# Side-chain replacements in a minibinder for a Streptomyces RelE/ParE toxin

The target was a type II toxin-antitoxin system RelE/ParE family toxin from Streptomyces.

Target sequence: MTYEIIWEPEALAQAERFAKEDPAGVRQVFTAVDHLADDPRPDGAFGSADVLRIHVGVYRVMYEISDQQVRVSVIHLGRVR

Starting binder sequence: SMTPKEIYKFFLKEVSKVKDPEEKLVITTGLLYHLIKAAKEDKKLSKKLLAILKEVLFVLDNGDDEEMNAMQVKAFEEVAKLIN

Predicted structure:
């Protein structure tokens, strides 16, 4: 089953902001998020049943799974240093 | 289907099962996200819940383990005050 990937406006804006300084790292974020379409609960994802976080390099992706709507919504993108 | 108090109790139980501070705050984000959806018709409550969520996300991005643990406790206490 393939999930639809939706980027909430604020999360997408953060990705665009980070990409100005680190386009390769943000490309890795988009690749990891694209993989959630076929595997929304991958190894390394953690949190609640339907709000999860993954680590992609220095980036932290927060997302919600709706199994009813077959949708993954990226709700927040952060960076640690 | 779940009331705010039922949502709160569910996530309180879920957060008690984990020790990792980062994971506690992800569960806390889940609590706030579900409560905000449930409260979408109550603008005053939604605004207060969003403010807490912003604090949680800030600590997730910038905090150490001690700050994350403290924020999880603070967020659950503040939510309890708002829904009771």
């Amino acid at each position: 089953m393939t999930y639809e990937i939706i980027w909430e406006p604020e999360a997408l804006a953060q990705a665009e902001r980070f990409a100005k300084e680190d386009p390769a790292g943000v490309r890795q974020v988009f690749t990891a998020v694209d993989h959630l379409a076929d595997d929304p609960r991958p190894d390394g994802a953690f949190g609640s049943a339907d709000v999860l976080r993954i680590h992609v390099g220095v980036y932290r992706v927060m997302y919600e799974i709706s199994d009813q709507q077959v949708r993954v919504s990226v709700i927040h993108l952060g960076r640690v240093r | 289907s779940m009331t705010p108090k039922e949502i709160y109790k569910f996530f309180l139980k879920e957060v008690s099962k984990v020790k990792d501070p980062e994971e506690k705050l992800v569960i806390t984000t889940g609590l706030l996200y579900h409560l905000i959806k449930a409260a979408k018709e109550d603008k005053k409550l939604s605004k207060k819940l969003l403010a807490i969520l912003k604090e949680v996300l800030f600590v997730l991005d910038n905090g150490d383990d001690e700050e994350m643990n403290a924020m999880q406790v603070k967020a659950f206490e503040e939510v309890a005050k708002l829904i009771n």

All structures and binding effects described here came from computation, not from measurement.

## Q72M

The first variant replaced Gln72, in the binder's fourth helix, with methionine. The glutamine had no consistent contact with the target.

The replacement was predicted to be neutral, and the starting design remained the running best. Met72 made no lasting contact either, so trading a polar side chain for a greasy one probably mattered little this far from the target.

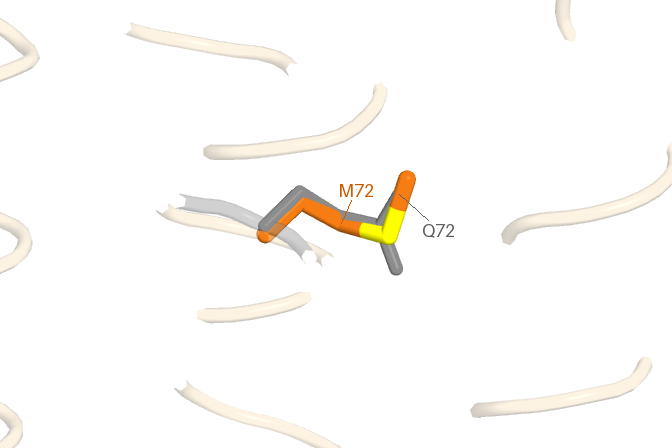
The Q72M site, with no target residue near enough to draw, in the close-up colours of gray for the old side chain, orange for the new and blue for the target. These views use one predicted model apiece and draw its polar contacts as dashes; the discussion ignores those that don't recur across predictions.

## T29I

Thr29, in the binder's second helix, rested against the target's Met62. Isoleucine kept its branched shape but exchanged the hydroxyl for a larger hydrocarbon group.

This was computed to be strongly unfavorable, and threonine stayed. Ile29 still lay against Met62, so the contacts did not explain the loss. The site may have had little room for extra bulk.

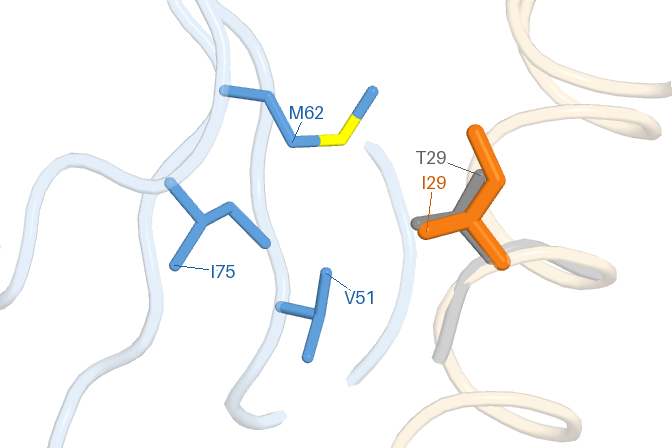
T29I beside the target's Val51, Met62 and Ile75.

## L60Q

Leu60, in the binder's third helix, lay against the target's Arg53 and Met62, and a backbone hydrogen bond also linked it to Arg53. This variant put a polar glutamine there.

The change was predicted to diminish binding and was dropped. Gln60 touched Arg53 and hydrogen-bonded to it, but no longer reached Met62. New contacts by the binder's Val26, Ile27 and Tyr33 did not compensate. An amide is costly to strip of water, and it likely suited this partly nonpolar patch less well than leucine.

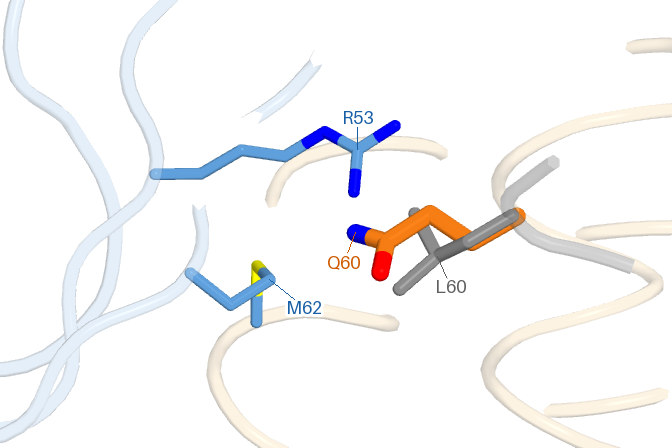
L60Q with the target's Arg53 and Met62.

## G30A

Gly30, in the binder's second helix, only grazed the target's Ser48 and Val51. Alanine added a methyl group at that spot.

The replacement was predicted to be beneficial, and this variant became the running best. Ala30 settled against Val51, and the binder's Val26 picked up Val51 too while losing the target's Met62. The methyl probably filled a small nonpolar gap. Alanine also favors a helix more than glycine does, which may have steadied this stretch of the binder.

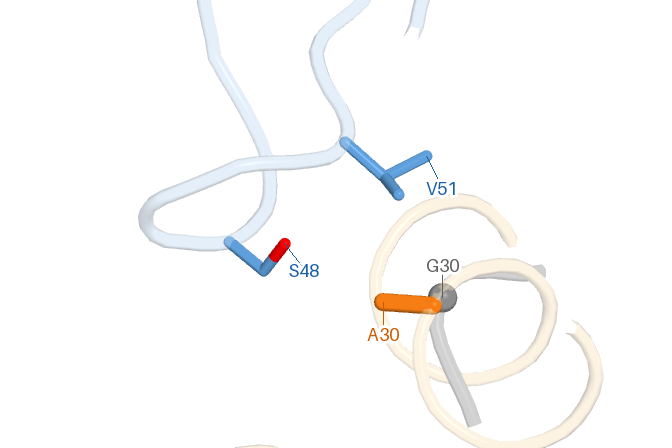
G30A next to the target's Ser48 and Val51.

## D61Y

With Ala30 in place, the next variant changed Asp61 in the binder's third helix to tyrosine. The aspartate had touched the target's His76 and formed a hydrogen bond with it.

Tyrosine was predicted to be very harmful and was not kept. It preserved a hydrogen bond to His76 and lay against the target's Arg60, His76 and Gly78, but the binder shifted on the target and its Val26 lost Val51. The ring may have been too large to fit without displacing the rest of the interface.

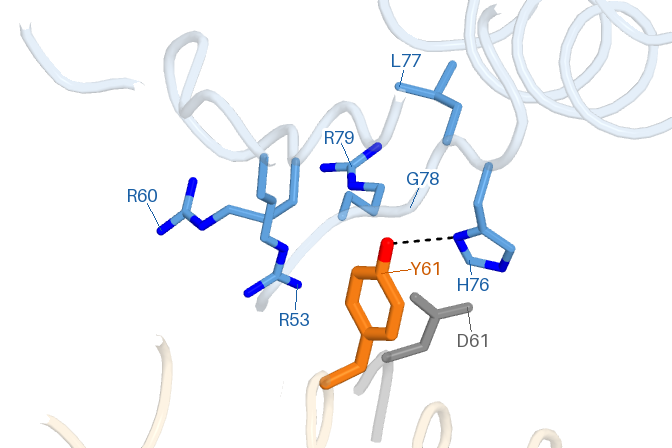
D61Y among the target's Arg53, Arg60, His76, Leu77, Gly78 and Arg79.

## L57V

In the running best, Leu57 of the binder's third helix touched the target's Met62 and His76. Valine shortened the side chain while keeping it nonpolar.

The prediction was that this was harmless, though no improvement, so Leu57 stayed. Val57 held on to His76 and lost Met62. Meanwhile the binder's Leu60 gained contact with the target's Arg53, and Asp61 formed a salt bridge to the same arginine. Either these offset the loss or the Met62 contact had contributed little.

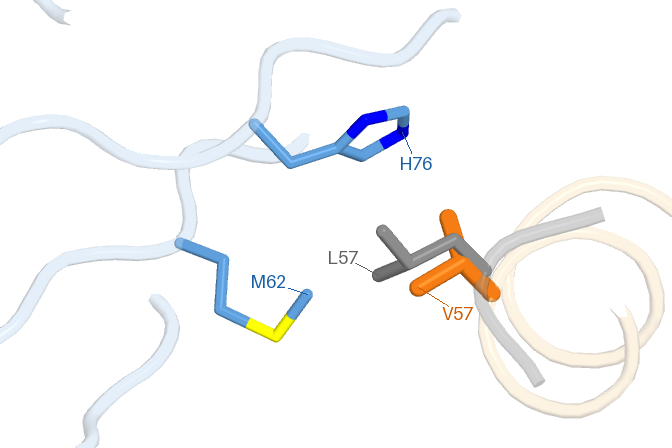
L57V with the target's Met62 and His76.

## V26A

The binder's Val26, in the second helix, nestled among the target's Phe46, Gly47, Val51, Leu52 and Arg53. This variant trimmed it to alanine.

Binding was predicted to be essentially unchanged, and the running best kept its valine. Ala26 touched only Phe46 and Arg53. Elsewhere, the binder's Tyr33 gained a hydrogen bond to the target's Glu64, and Leu60 gained packing and a backbone hydrogen bond with Arg53. Small adjustments may have made up for the missing bulk: a residue with many neighbors need not be indispensable.

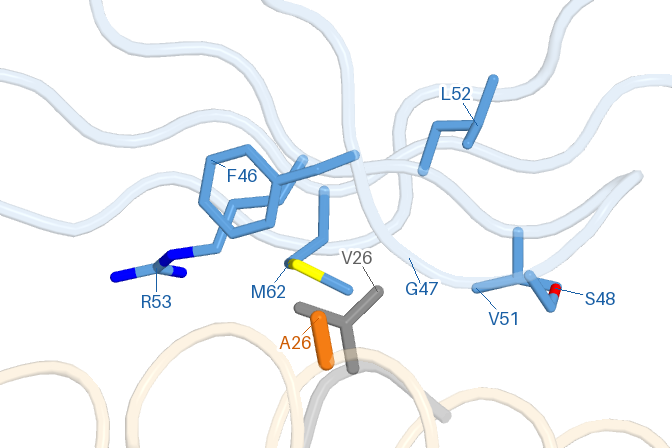
V26A surrounded by the target's Phe46, Gly47, Ser48, Val51, Leu52, Arg53 and Met62.

## T29I alongside Ala30

Isoleucine was tried again at binder position 29, now next to Ala30. Thr29 still rested on the target's Met62.

The replacement was computed to be unfavorable, though less severely than before, and was discarded. Ile29 kept the Met62 contact, and the binder's Leu60 gained one with the target's Arg53. Again the contacts offered no explanation, but the two results together suggested a preference for threonine's smaller size or its hydroxyl.

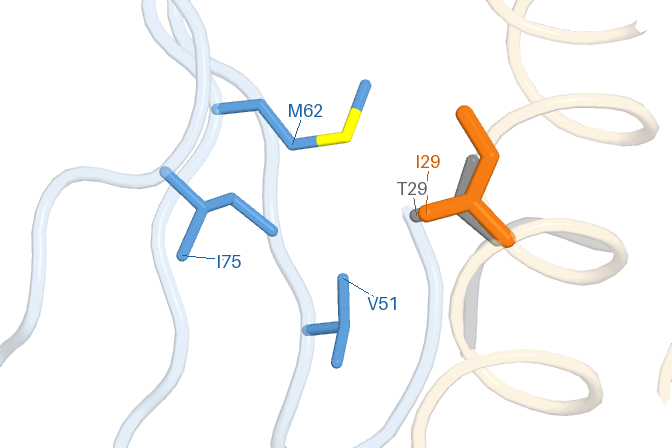
T29I in the Ala30 design, with the target's Val51, Met62 and Ile75.

## L57M

This variant returned to the binder's Leu57, which sat against the target's Met62 and His76, and substituted the more flexible methionine.

The effect was predicted to be neutral, leaving the running best as it was. Met57 touched His76 but not Met62, while the binder's Val26 regained Met62 and Leu60 met the target's Arg53. Taken with the valine result, this suggested that position 57 accepted nonpolar side chains of several shapes.

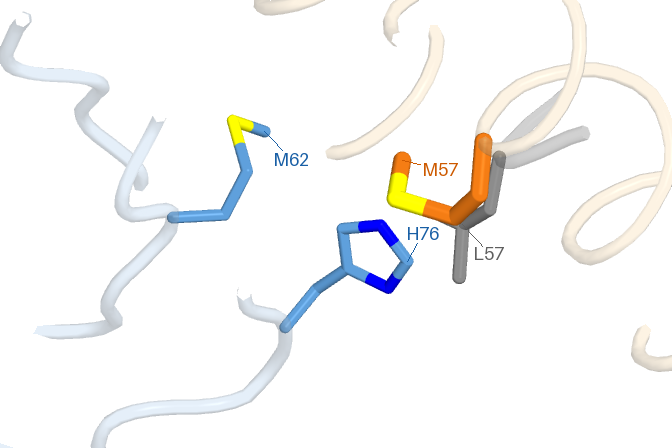
L57M near the target's Met62 and His76.

## Y33R

Tyr33, in the binder's second helix, leaned on the target's Ile75 in the running best, close to the acidic Glu8 and Glu64. It was replaced with arginine.

Arginine was predicted to boost binding, and the variant carrying both Ala30 and Arg33 became the running best. Arg33 formed salt bridges with Glu8 and Glu64 while still lying against Ile75. The binder's Leu60 also gained contact with the target's Arg53. Arginine probably suited this mixed surface because its hydrocarbon stem could cover the isoleucine while its positive tip paired with the glutamates.

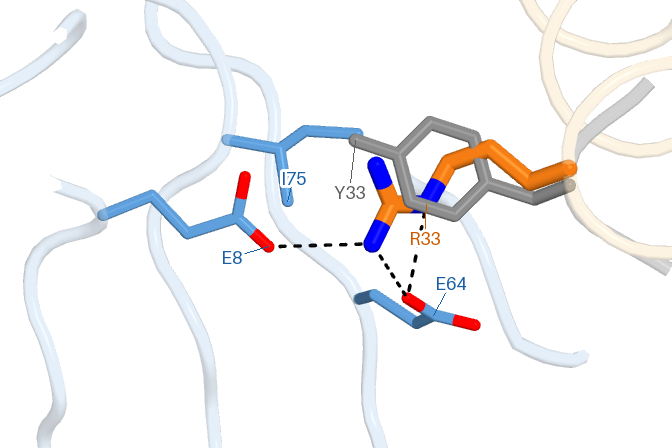
Y33R with the target's Glu8, Glu64 and Ile75.

## D61Q

In the new running best, the binder's Asp61 still touched and hydrogen-bonded to the target's His76. Glutamine offered a longer, uncharged side chain that remained polar.

This was predicted to be deleterious, so aspartate was retained. Gln61 lost His76 and touched the target's Gly78 instead. As with tyrosine, a larger neutral residue seemed a poor substitute for a short acid, perhaps because of reach, or because the target's nearby arginines favored a negative charge.

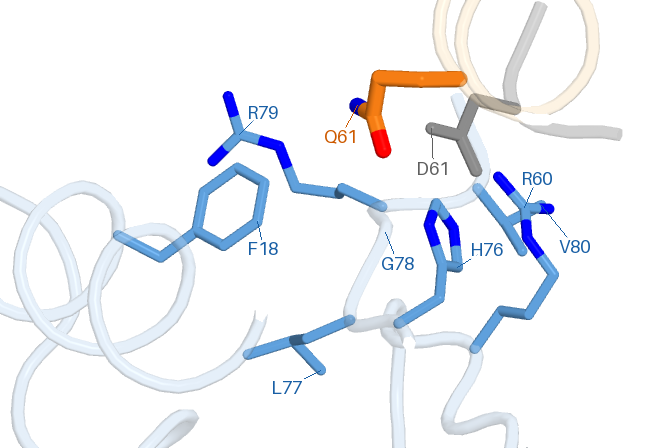
D61Q among the target's Phe18, Arg60, His76, Leu77, Gly78, Arg79 and Val80.

## F11D

Phe11, in the binder's first helix, made only glancing contact with the target's Ser48. This variant exchanged its aromatic ring for a small, charged aspartate.

The replacement was predicted to diminish binding sharply and was rejected. No reliable bound arrangement emerged for the variant, and the faint Ser48 contact could hardly account for that. Phe11 may instead have supported the binder's own helical bundle, where a charge would be poorly tolerated.

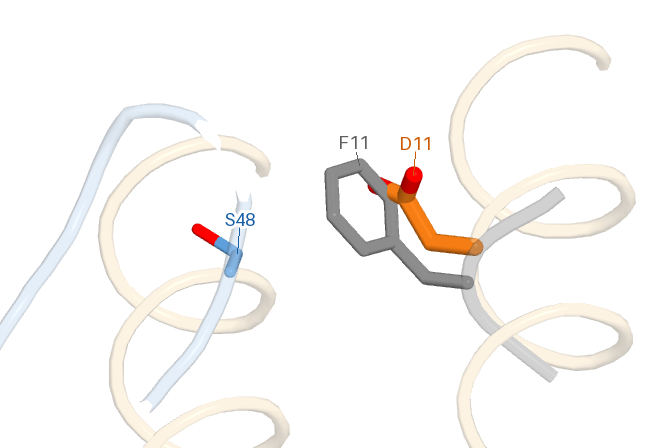
F11D overlaid on the running best's pose, with the target's Ser48.

## L60M

The binder's Leu60 touched the target's Arg53 in the running best. Methionine kept the position nonpolar and gave it a little more reach.

This change was predicted to be harmless but brought no clear gain, and leucine stayed. Met60 lay against both Arg53 and the target's Met62. Since methionine was tolerated where the similarly sized glutamine had not been, nonpolar character seemed to matter more here than exact shape.

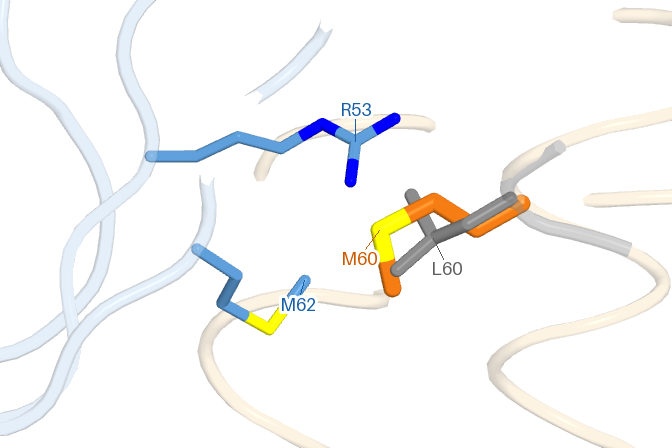
L60M beside the target's Arg53 and Met62.

## D61Y alongside Arg33

Tyrosine was tried once more at binder position 61, this time with both Ala30 and Arg33 present. It again replaced the aspartate that was hydrogen-bonded to the target's His76.

The result was computed to be unfavorable, and Asp61 remained. Tyr61 left His76 for the target's Gln14 and Phe18. The binder's Glu22 gave up its packing on Phe46 and Arg53 and formed a salt bridge with Arg60, while binder Val18 gained Phe46 and Val26 lost Gly47. In both tyrosine variants, the ring apparently found new partners at the expense of established contacts elsewhere.

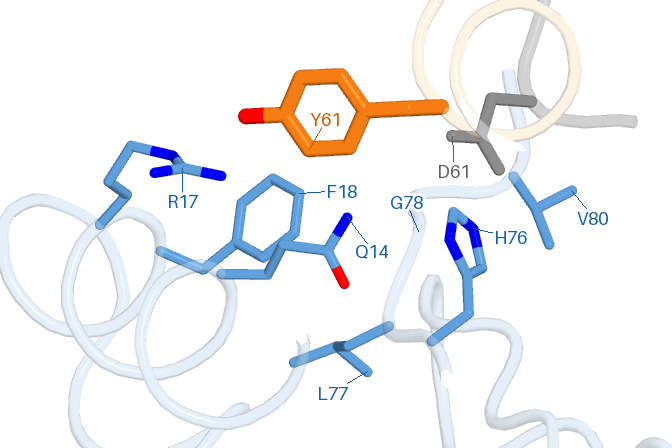
D61Y in the Arg33 design, with the target's Gln14, Arg17, Phe18, His76, Leu77, Gly78 and Val80.

## E23W

Glu23, early in the binder's second helix, rested against Phe46 in a loop of the target. It was replaced with tryptophan.

Tryptophan was predicted to be highly deleterious and was not carried forward. The variant could not be placed on the target with confidence, so there were no new contacts to read. An aromatic partner for Phe46 might sound attractive, but the rigid indole may have crowded the loop where a flexible glutamate could lie alongside it.

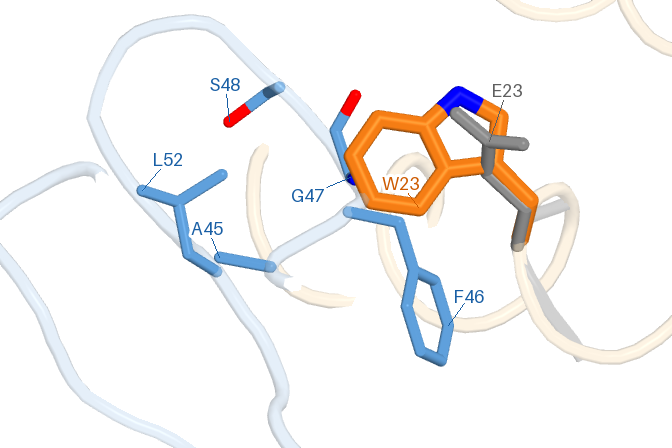
E23W overlaid on the running best's pose, with the target's Ala45, Phe46, Gly47, Ser48 and Leu52.

## V26W

The binder's Val26 still sat among the target's Phe46, Gly47, Val51, Leu52 and Arg53. This variant enlarged it to tryptophan.

The computed effect was severely unfavorable, and valine was kept. The modelling gave no dependable complex. Given that alanine had been tolerated, the likely explanation was a limit on size: this enclosed site could accept a smaller side chain, but a much larger one would hold the helix off the target.

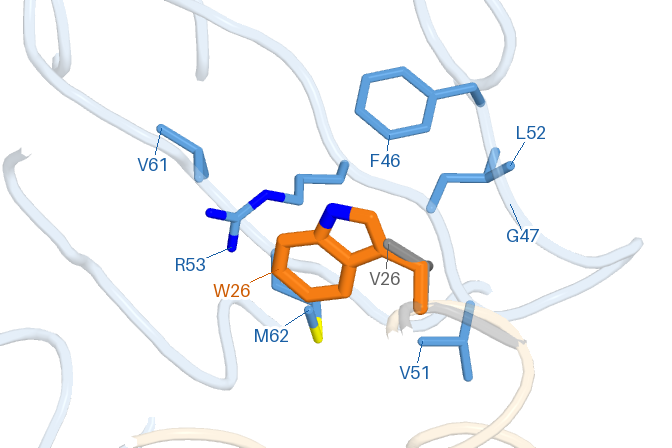
V26W overlaid on the running best's pose, with the target's Phe46, Gly47, Val51, Leu52, Arg53, Val61 and Met62.

## H34T

His34, in the binder's second helix, formed a hydrogen bond with Asp50 in a target loop. Threonine offered a hydroxyl on a shorter, branched side chain.

The replacement was predicted to be very harmful, and the running best stood. How this variant would sit on the target remained uncertain. Threonine may have been too short to reach Asp50, and its branching also suits a helix poorly, though this variant could not separate the two effects.

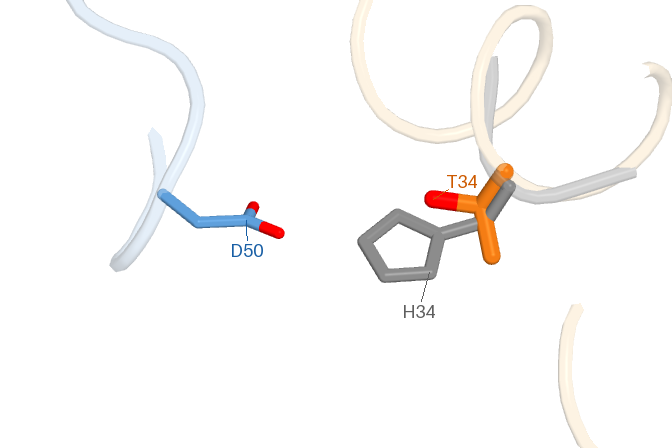
H34T overlaid on the running best's pose, with the target's Asp50.

## The overall best design

The best design carried G30A and Y33R. It was predicted to bind better than the starting design, and its interface was modelled with confidence.

Final binder sequence: SMTPKEIYKFFLKEVSKVKDPEEKLVITTALLRHLIKAAKEDKKLSKKLLAILKEVLFVLDNGDDEEMNAMQVKAFEEVAKLIN

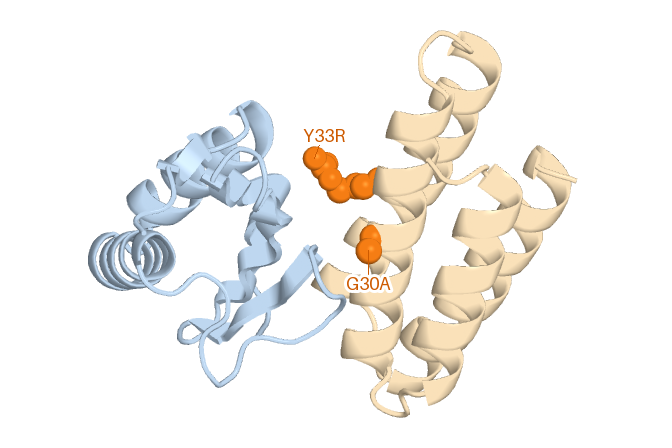
The whole final complex, with the target in pale blue, the binder in pale orange and the replaced side chains, Ala30 and Arg33, as orange spheres.

## What this target wants from a binder

The predictions favored a binder whose second helix carried most of the interface, with compact side chains at its center. That meant valine or alanine at position 26, threonine at 29 against the target's Met62, and alanine at 30 against Val51.

Around that center, they favored complementary polar groups: Arg33 for the target's Glu8 and Glu64, His34 for Asp50, and Asp61 for His76. The binder's Glu22 paired with the target's Arg53 and His55, and Lys37 with Glu64, although neither binder residue was varied. In the third helix, nonpolar side chains were interchangeable within the range tried, with leucine, valine or methionine at 57 and leucine or methionine at 60.

The predictions argued against added bulk at binder positions 23, 26, 29 and 61, a polar amide at 60, and threonine in place of His34. They also favored keeping Phe11 over an acidic replacement, even though it scarcely reached the target.